Client: The target is phosphoribosylpyrophosphate synthetase from Flavobacteriaceae.

Its sequence: MILSSHKTILEDIQIAKENGFAVDFLFKDNIIYDRATNKGYTKNDCVLVEYCRYEGLNDPSDVSILFLIACDDGIKGCLSNNYGIYADIDLMQFALSLRSQYQESS

The starting antibody Fv: VH: EVQLVQSGAEVKKPGASVKVSCKASGYTFDDYQIHWVRQAPGQGLEWIGGITPGAGSTIYRRKFQGRVTMTADTSTSTVYMELSSLRSEDTAVYYCARHIHGRLDYWGQGTLVTVSS VL: DVQVTQSPSSLSASVGDRVTITCRSSQSLLFWNAVNRLSWYLHKPGKAPQLLIYEASNRASGVPDRFSGSGSGTDFTLTISSLQPEDFATYYCMQDLSDPLTFGQGTKVEIK

Co-folded model of the target and the binder:
Amino acid sequence: MILSSHKTILEDIQIAKENGFAVDFLFKDNIIYDRATNKGYTKNDCVLVEYCRYEGLNDPSDVSILFLIACDDGIKGCLSNNYGIYADIDLMQFALSLRSQYQESS
Amino acid sequence: EVQLVQSGAEVKKPGASVKVSCKASGYTFDDYQIHWVRQAPGQGLEWIGGITPGAGSTIYRRKFQGRVTMTADTSTSTVYMELSSLRSEDTAVYYCARHIHGRLDYWGQGTLVTVSS
Amino acid sequence: DVQVTQSPSSLSASVGDRVTITCRSSQSLLFWNAVNRLSWYLHKPGKAPQLLIYEASNRASGVPDRFSGSGSGTDFTLTISSLQPEDFATYYCMQDLSDPLTFGQGTKVEIK
Repeated sequence: MILSSHKTILEDIQIAKENGFAVDFLFKDNIIYDRATNKGYTKNDCVLVEYCRYEGLNDPSDVSILFLIACDDGIKGCLSNNYGIYADIDLMQFALSLRSQYQESS
Repeated sequence: EVQLVQSGAEVKKPGASVKVSCKASGYTFDDYQIHWVRQAPGQGLEWIGGITPGAGSTIYRRKFQGRVTMTADTSTSTVYMELSSLRSEDTAVYYCARHIHGRLDYWGQGTLVTVSS
Repeated sequence: DVQVTQSPSSLSASVGDRVTITCRSSQSLLFWNAVNRLSWYLHKPGKAPQLLIYEASNRASGVPDRFSGSGSGTDFTLTISSLQPEDFATYYCMQDLSDPLTFGQGTKVEIK
């Protein structure tokens, strides 16, 4: 595990990049895209490696979540979302429906 | 039930192009890549490439790069593979198959493409 | 490119025989700590290939339990415990660790 809820999401994104999760994923219409190449990946092309929830700096109800995702072609990257009332429900459903090798980080 | 139904056999001359269709049913089309595999007479299976239908993004085996084009029409749940500049060694049965986590779990019935002068 | 090589190229067997086919990869197919990126397919003339085994050892839906897969890393085996008349076919292993996806040369199982 490389993520920790005791760090900020920005610190963990940097740590994840240093550990090879260098792609920034964009979610649209049940597909994640590599922002640099526009290559798209379905939920059946990727696995969920790790994820972690983070509280907002000024409001504990502002929760963020970071997903570390590895795809079948060998690329690895980060996908983030708000959690709670501002969550993208389709993004959450996509990420949590991925085949998982690890559980949530604490 | 998952089904992949391909277009019928084609006879082509060298230098022509062929476009094979693959219509998917029985599952959510945009949730899976479609890959193409061929088998020439007396030969083994050869991977050609794949497409992510909702994104339109493709990956092709290097030997086919520049000659193959894969497209998808999400409104009809159909994928197309076009192979150009045909040669006699392109004579083969062409299969589409559904991709999930690296494996090809459902296959079309195959389309014989014959290239002869 | 990752290459996979099957052995034997062909074999003759009778109904009821135990059949073993091997597949060797040019590099380890182990993905993310435990998942071996290898699958096995059955192919009969005039029919589409059929997925038998995925991730080295998992039977695909509807595949009889006489088919089993084993192995890890670079060495993999498909076993048919008691060969049936419908099992006379060509068998292929395929690696999916990295693009391009590559198949073994095939093993033709023929009636003796």

Consultant: Every structure and outcome here is a prediction, and none rests on a binding measurement.

Client: Numbering sequentially along each chain, the first trial is light-chain Val35Trp, in CDR-L1. What happens?

Consultant: It is expected to help. Valine only grazes target Gln101, whereas tryptophan lies against target Val47, Arg99, Ser100 and Gln101, and neighbouring light-chain Ala34 now meets that glutamine too. The broad ring probably covers surface that valine cannot reach. This becomes the running best.

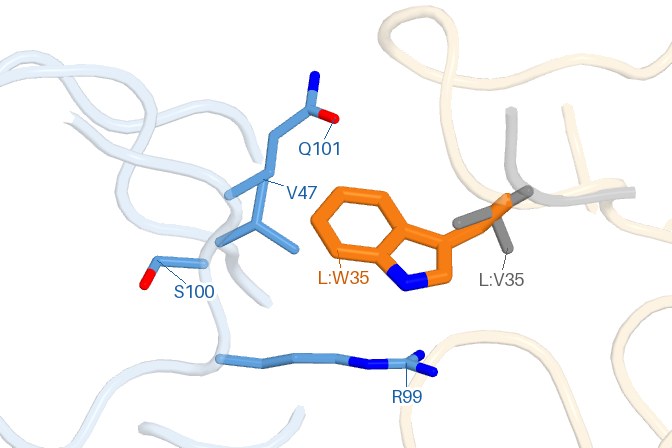
Light-chain Val35Trp, with the old side chain gray, the new one orange, and target Val47, Arg99, Ser100 and Gln101 blue. These views use one predicted model apiece and draw its polar contacts as dashes; a bond that most other predictions lack is treated as absent in the text.

Client: What about adding heavy-chain His99Arg, in CDR-H3?

Consultant: It ranks better and is carried forward. Histidine rests against target Asp72, while arginine hardly touches it. A positive charge may suit this acidic neighbourhood, but the contacts do not explain the gain.

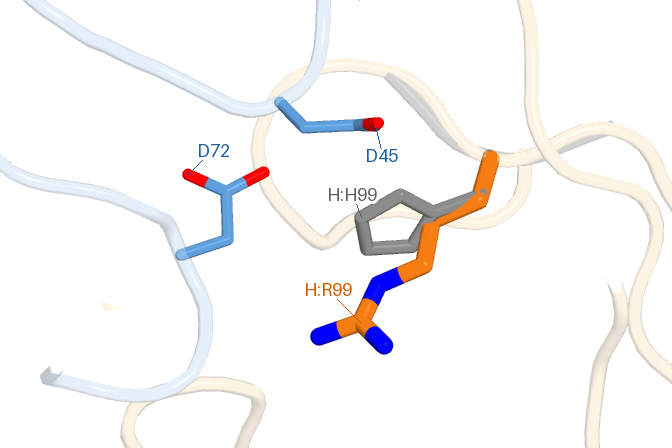
Heavy-chain His99Arg with target Asp45 and Asp72.

Client: And heavy-chain Arg103Pro, in the same loop?

Consultant: That is a predicted loss, so arginine stays. It sits near the like charge of target Arg99, and proline makes no lasting contact. Removing a repulsion might seem useful, but proline also restricts the backbone, which may distort the loop.

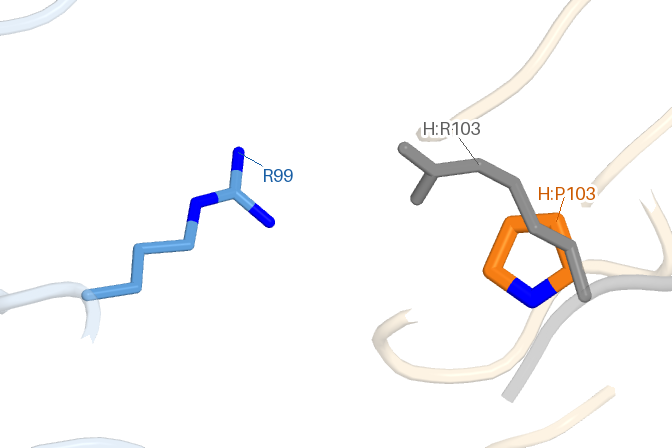
Heavy-chain Arg103Pro with target Arg99.

Client: How does light-chain Trp35Ser compare with the running best?

Consultant: The modelled interface deteriorates. Serine gives up the packing on target Val47, Arg99, Ser100 and Gln101. Both small residues trail tryptophan, suggesting that this position needs reach and surface area.

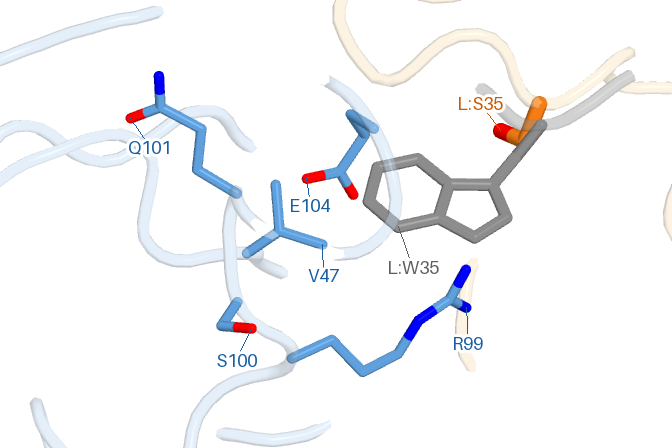
Light-chain Trp35Ser with target Val47, Arg99, Ser100, Gln101 and Glu104.

Client: What does heavy-chain Ala55Tyr do in CDR-H2?

Consultant: It is expected to hurt. Alanine nestles against target Ile31 and Tyr33. Tyrosine keeps those contacts, adds target Asn38, Lys39 and Gly40, and hydrogen-bonds to that asparagine. However, the binder shifts, perhaps to accommodate the ring, so the added contact need not mean a better fit.

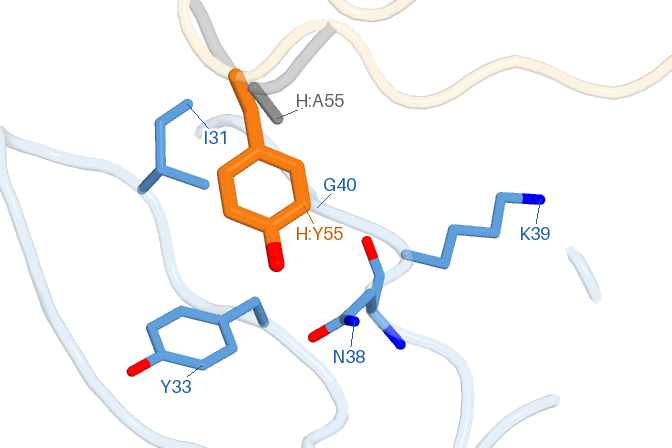
Heavy-chain Ala55Tyr with target Ile31, Tyr33, Asn38, Lys39 and Gly40.

Client: And light-chain Arg37His, in CDR-L1?

Consultant: This mutation is predicted to weaken binding. Arginine forms a salt bridge with target Asp72. Histidine, shorter and mostly uncharged, holds no stable contact with the target.

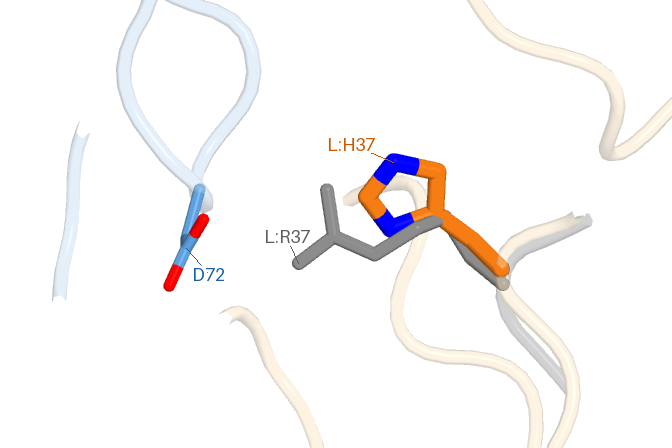
Light-chain Arg37His with target Asp72.

Client: How does heavy-chain Ala55Ile fare?

Consultant: It ranks worse, and alanine stays. Isoleucine retains target Ile31 and Tyr33 and adds Gly40. Taken with the tyrosine result, this suggests that a small side chain sits best against these strands.

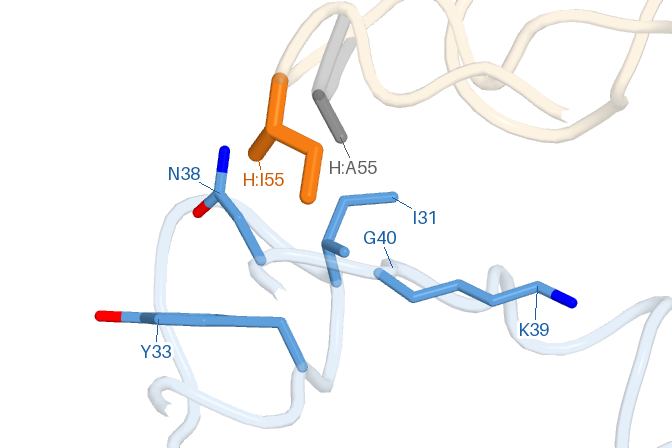
Heavy-chain Ala55Ile with target Ile31, Tyr33, Asn38, Lys39 and Gly40.

Client: What about heavy-chain Asp31Glu, in CDR-H1?

Consultant: The ranking is essentially unchanged, so aspartate remains. Both acids form a salt bridge with target Lys43 and use their backbone to hydrogen-bond to target Thr42 and Asn44. Glutamate loses the packing against that lysine, apparently at little cost.

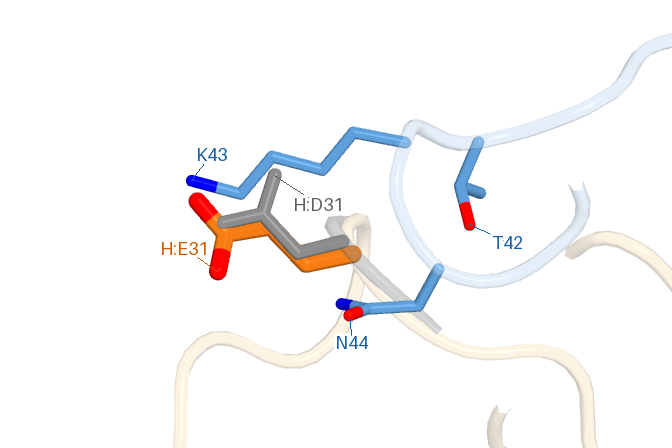
Heavy-chain Asp31Glu with target Thr42, Lys43 and Asn44.

Client: And heavy-chain Ser57Leu, in CDR-H2?

Consultant: A large predicted loss. Serine lies against target Lys39 and hydrogen-bonds to the backbone of target Gly40. With leucine, the binder cannot be placed reliably, so its contacts are unknown. Losing the hydroxyl and adding bulk are both plausible causes.

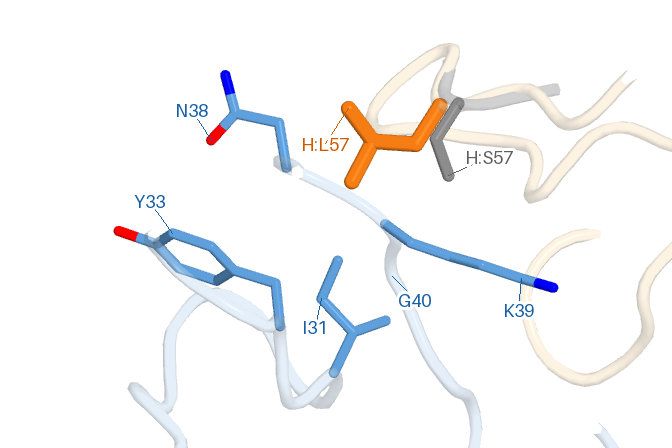
Heavy-chain Ser57Leu with target Ile31, Tyr33, Asn38, Lys39 and Gly40.

Client: What happens with light-chain Arg37Tyr?

Consultant: The modelled interface deteriorates. Tyrosine only brushes target Val47, Asp72 and Arg99, and the salt bridge is gone. Size alone seems a poor substitute for charge.

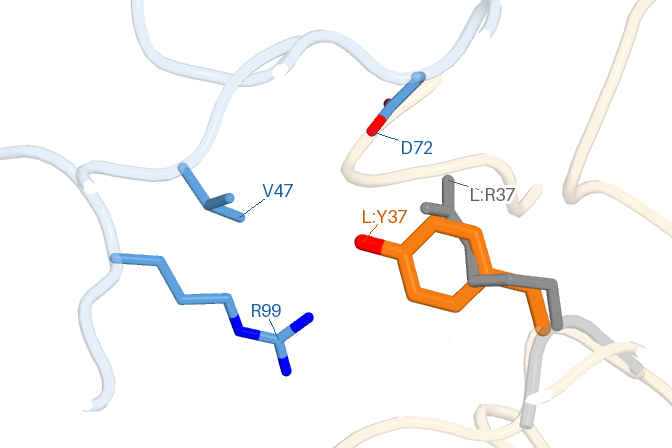
Light-chain Arg37Tyr with target Val47, Asp72 and Arg99.

Client: And light-chain Arg37Ser?

Consultant: It ranks worse, so arginine is retained. Serine has no persistent contact with the target. Histidine, tyrosine and serine differ in shape, yet all forfeit the bridge to target Asp72, the likely common cause.

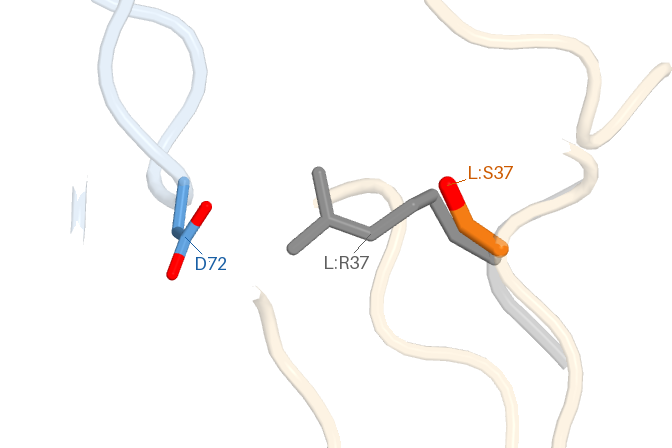
Light-chain Arg37Ser with target Asp72.

Client: What does light-chain Trp32Leu do in that loop?

Consultant: The modelled interface improves, giving a new running best. Tryptophan lies against target Phe21, Val49, Ala70 and Lys76. Leucine keeps Ala70, picks up target Val47 and hydrogen-bonds through its backbone to target Gln101. Light-chain Arg37 also gains packing on target Asp72, although heavy-chain Gly102 loses its backbone bond to that residue. The smaller hydrophobic side chain may let the loop settle more favorably.

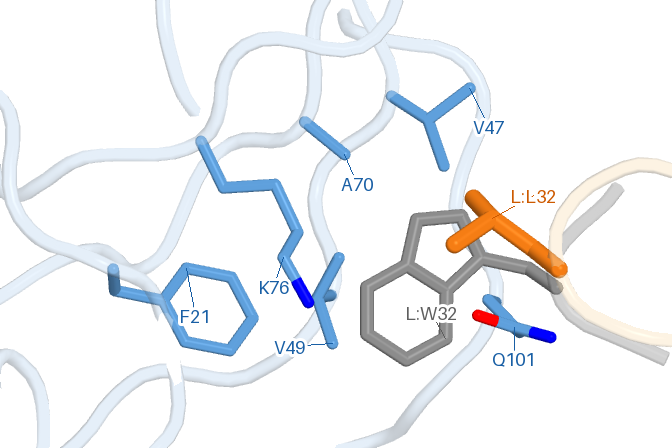
Light-chain Trp32Leu with target Phe21, Val47, Val49, Ala70, Lys76 and Gln101.

Client: How about heavy-chain Thr52Tyr, in CDR-H2?

Consultant: It ranks far worse. Threonine touches target Gly40 and hydrogen-bonds to its backbone. Tyrosine spreads over target Lys39, Gly40 and Tyr41 without that bond, and heavy-chain Ser57 loses its packing on the lysine. The ring probably disrupts a close polar fit.

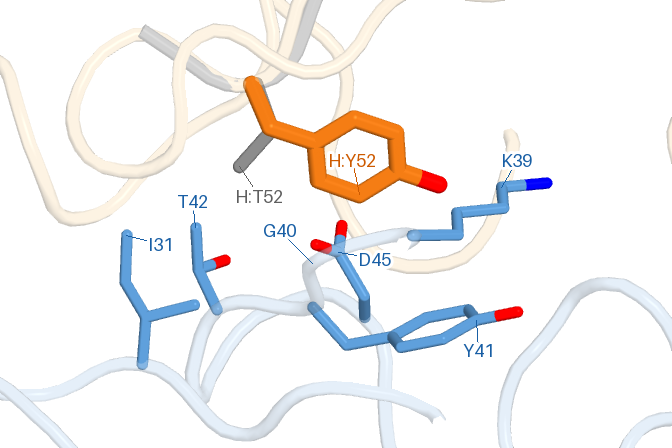
Heavy-chain Thr52Tyr with target Ile31, Lys39, Gly40, Tyr41, Thr42 and Asp45.

Client: And heavy-chain His101Arg, in CDR-H3?

Consultant: It is expected to hurt. In the running best, histidine rests against target Asn44 and Arg99 and hydrogen-bonds to target Asp72. Arginine preserves the backbone-to-backbone bond with Asn44 and the contact with Arg99, but loses the Asn44 packing and the Asp72 bond. It also brings a positive charge close to target Arg99, which may add repulsion.

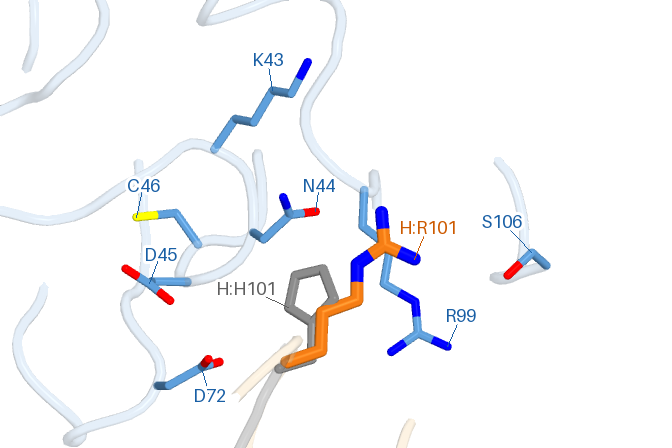
Heavy-chain His101Arg with target residues including Asn44, Asp72 and Arg99.

Client: What about heavy-chain Asp30Thr, in CDR-H1?

Consultant: It ranks about level and is not adopted. Aspartate just skims target Thr42, and threonine skims target Ile31 and Thr42. Neither seems to contribute much from this edge of the interface.

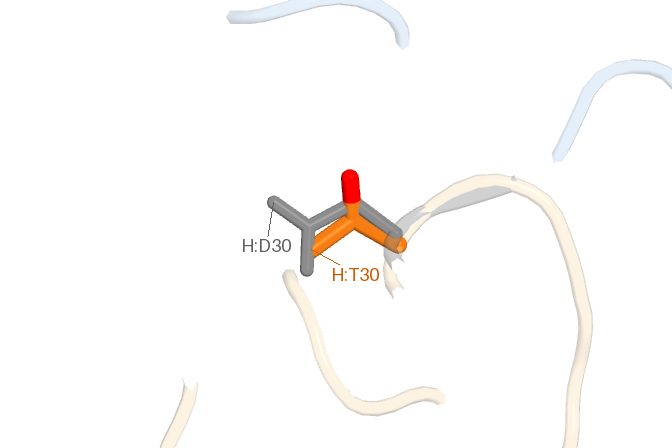
Heavy-chain Asp30Thr, with no target residue near enough to be drawn.

Client: How does heavy-chain Gly102His fare in CDR-H3?

Consultant: It is predicted to weaken binding greatly. Glycine has only glancing contact with target Asp72, as does histidine with target Asp72 and Arg99, so the contacts leave the loss unexplained. The loop may need glycine's small size or backbone freedom.

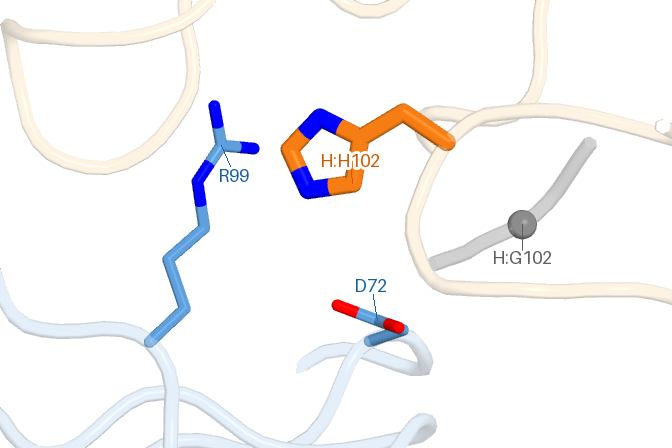
Heavy-chain Gly102His with target Asp72 and Arg99.

Client: And light-chain Glu55Gln, in CDR-L2?

Consultant: The modelled interface deteriorates sharply. Glutamine is similar in size but neutral, and the salt bridge to target Arg99 disappears. Heavy-chain His101 also loses its packing on that arginine, as does light-chain Leu32 on target Val47. New backbone bonds from CDR-H3 to target Asp72 do not compensate, suggesting that the charge pair anchors this region.

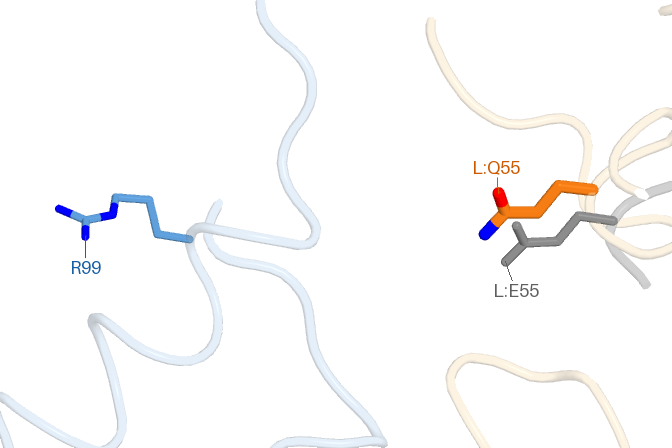
Light-chain Glu55Gln with target Arg99.

Client: What does light-chain Phe31Val do in CDR-L1?

Consultant: That is a predicted loss. Phenylalanine lightly touches target Val47, Ala70, Cys71 and Asp72, while valine keeps none of these contacts. Light-chain Leu32 loses its packing and its backbone bond, and light-chain Asp99 comes near the like charge of target Asp73. The ring may hold the loop in position.

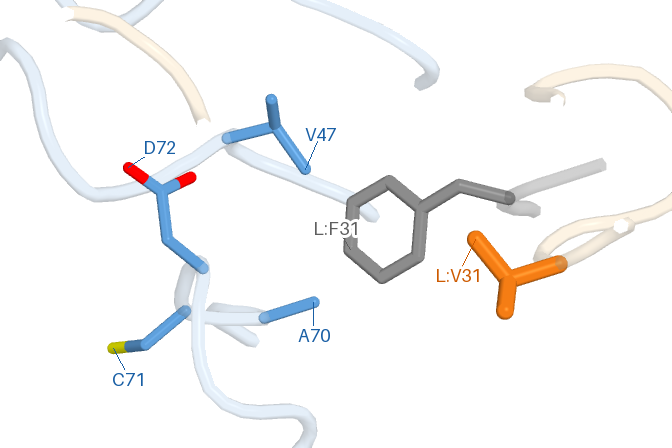
Light-chain Phe31Val with target Val47, Ala70, Cys71 and Asp72.

Client: Which design is best overall?

Consultant: The one combining light-chain Val35Trp and Trp32Leu with heavy-chain His99Arg. It ranks far better than the start, and its interface is predicted with confidence.

Its sequence: VH: EVQLVQSGAEVKKPGASVKVSCKASGYTFDDYQIHWVRQAPGQGLEWIGGITPGAGSTIYRRKFQGRVTMTADTSTSTVYMELSSLRSEDTAVYYCARRIHGRLDYWGQGTLVTVSS VL: DVQVTQSPSSLSASVGDRVTITCRSSQSLLFLNAWNRLSWYLHKPGKAPQLLIYEASNRASGVPDRFSGSGSGTDFTLTISSLQPEDFATYYCMQDLSDPLTFGQGTKVEIK

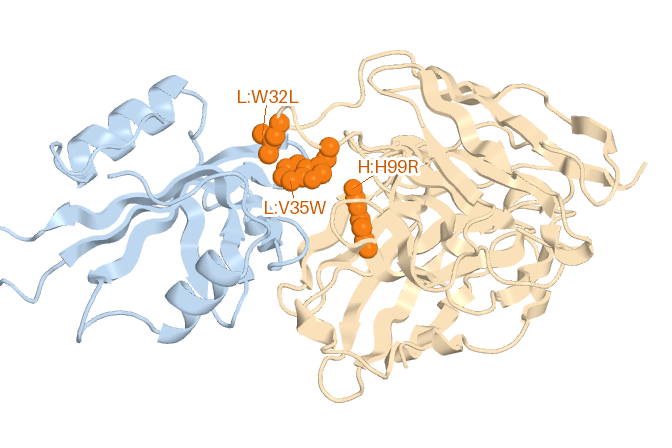
The whole final complex, with the target pale blue, the binder pale orange and side chains that differ from the start as orange spheres.

Client: What does this target want from a binder?

Consultant: The predictions favor complementary charges: light-chain Glu55 for target Arg99, light-chain Arg37 for target Asp72, and either acid at heavy-chain position 31 opposite target Lys43. Around target Val47 and Ala70, they favor hydrophobic residues sized to each position, with a large light-chain Trp35, a smaller Leu32 and a supporting Phe31.

On the heavy chain, they favor the small hydroxyl-bearing Thr52 and Ser57 against the backbone of target Gly40, with a compact Ala55 in the same loop. In CDR-H3, they prefer His101 to engage target Asn44 and Asp72. Heavy-chain Arg99, Gly102 and Arg103 are also preferred, for less clear reasons.

They argue against adding bulk in CDR-H2 or at heavy-chain Gly102, placing proline at heavy-chain position 103, and removing either light-chain salt bridge. A larger side chain can touch more of this target and still rank worse.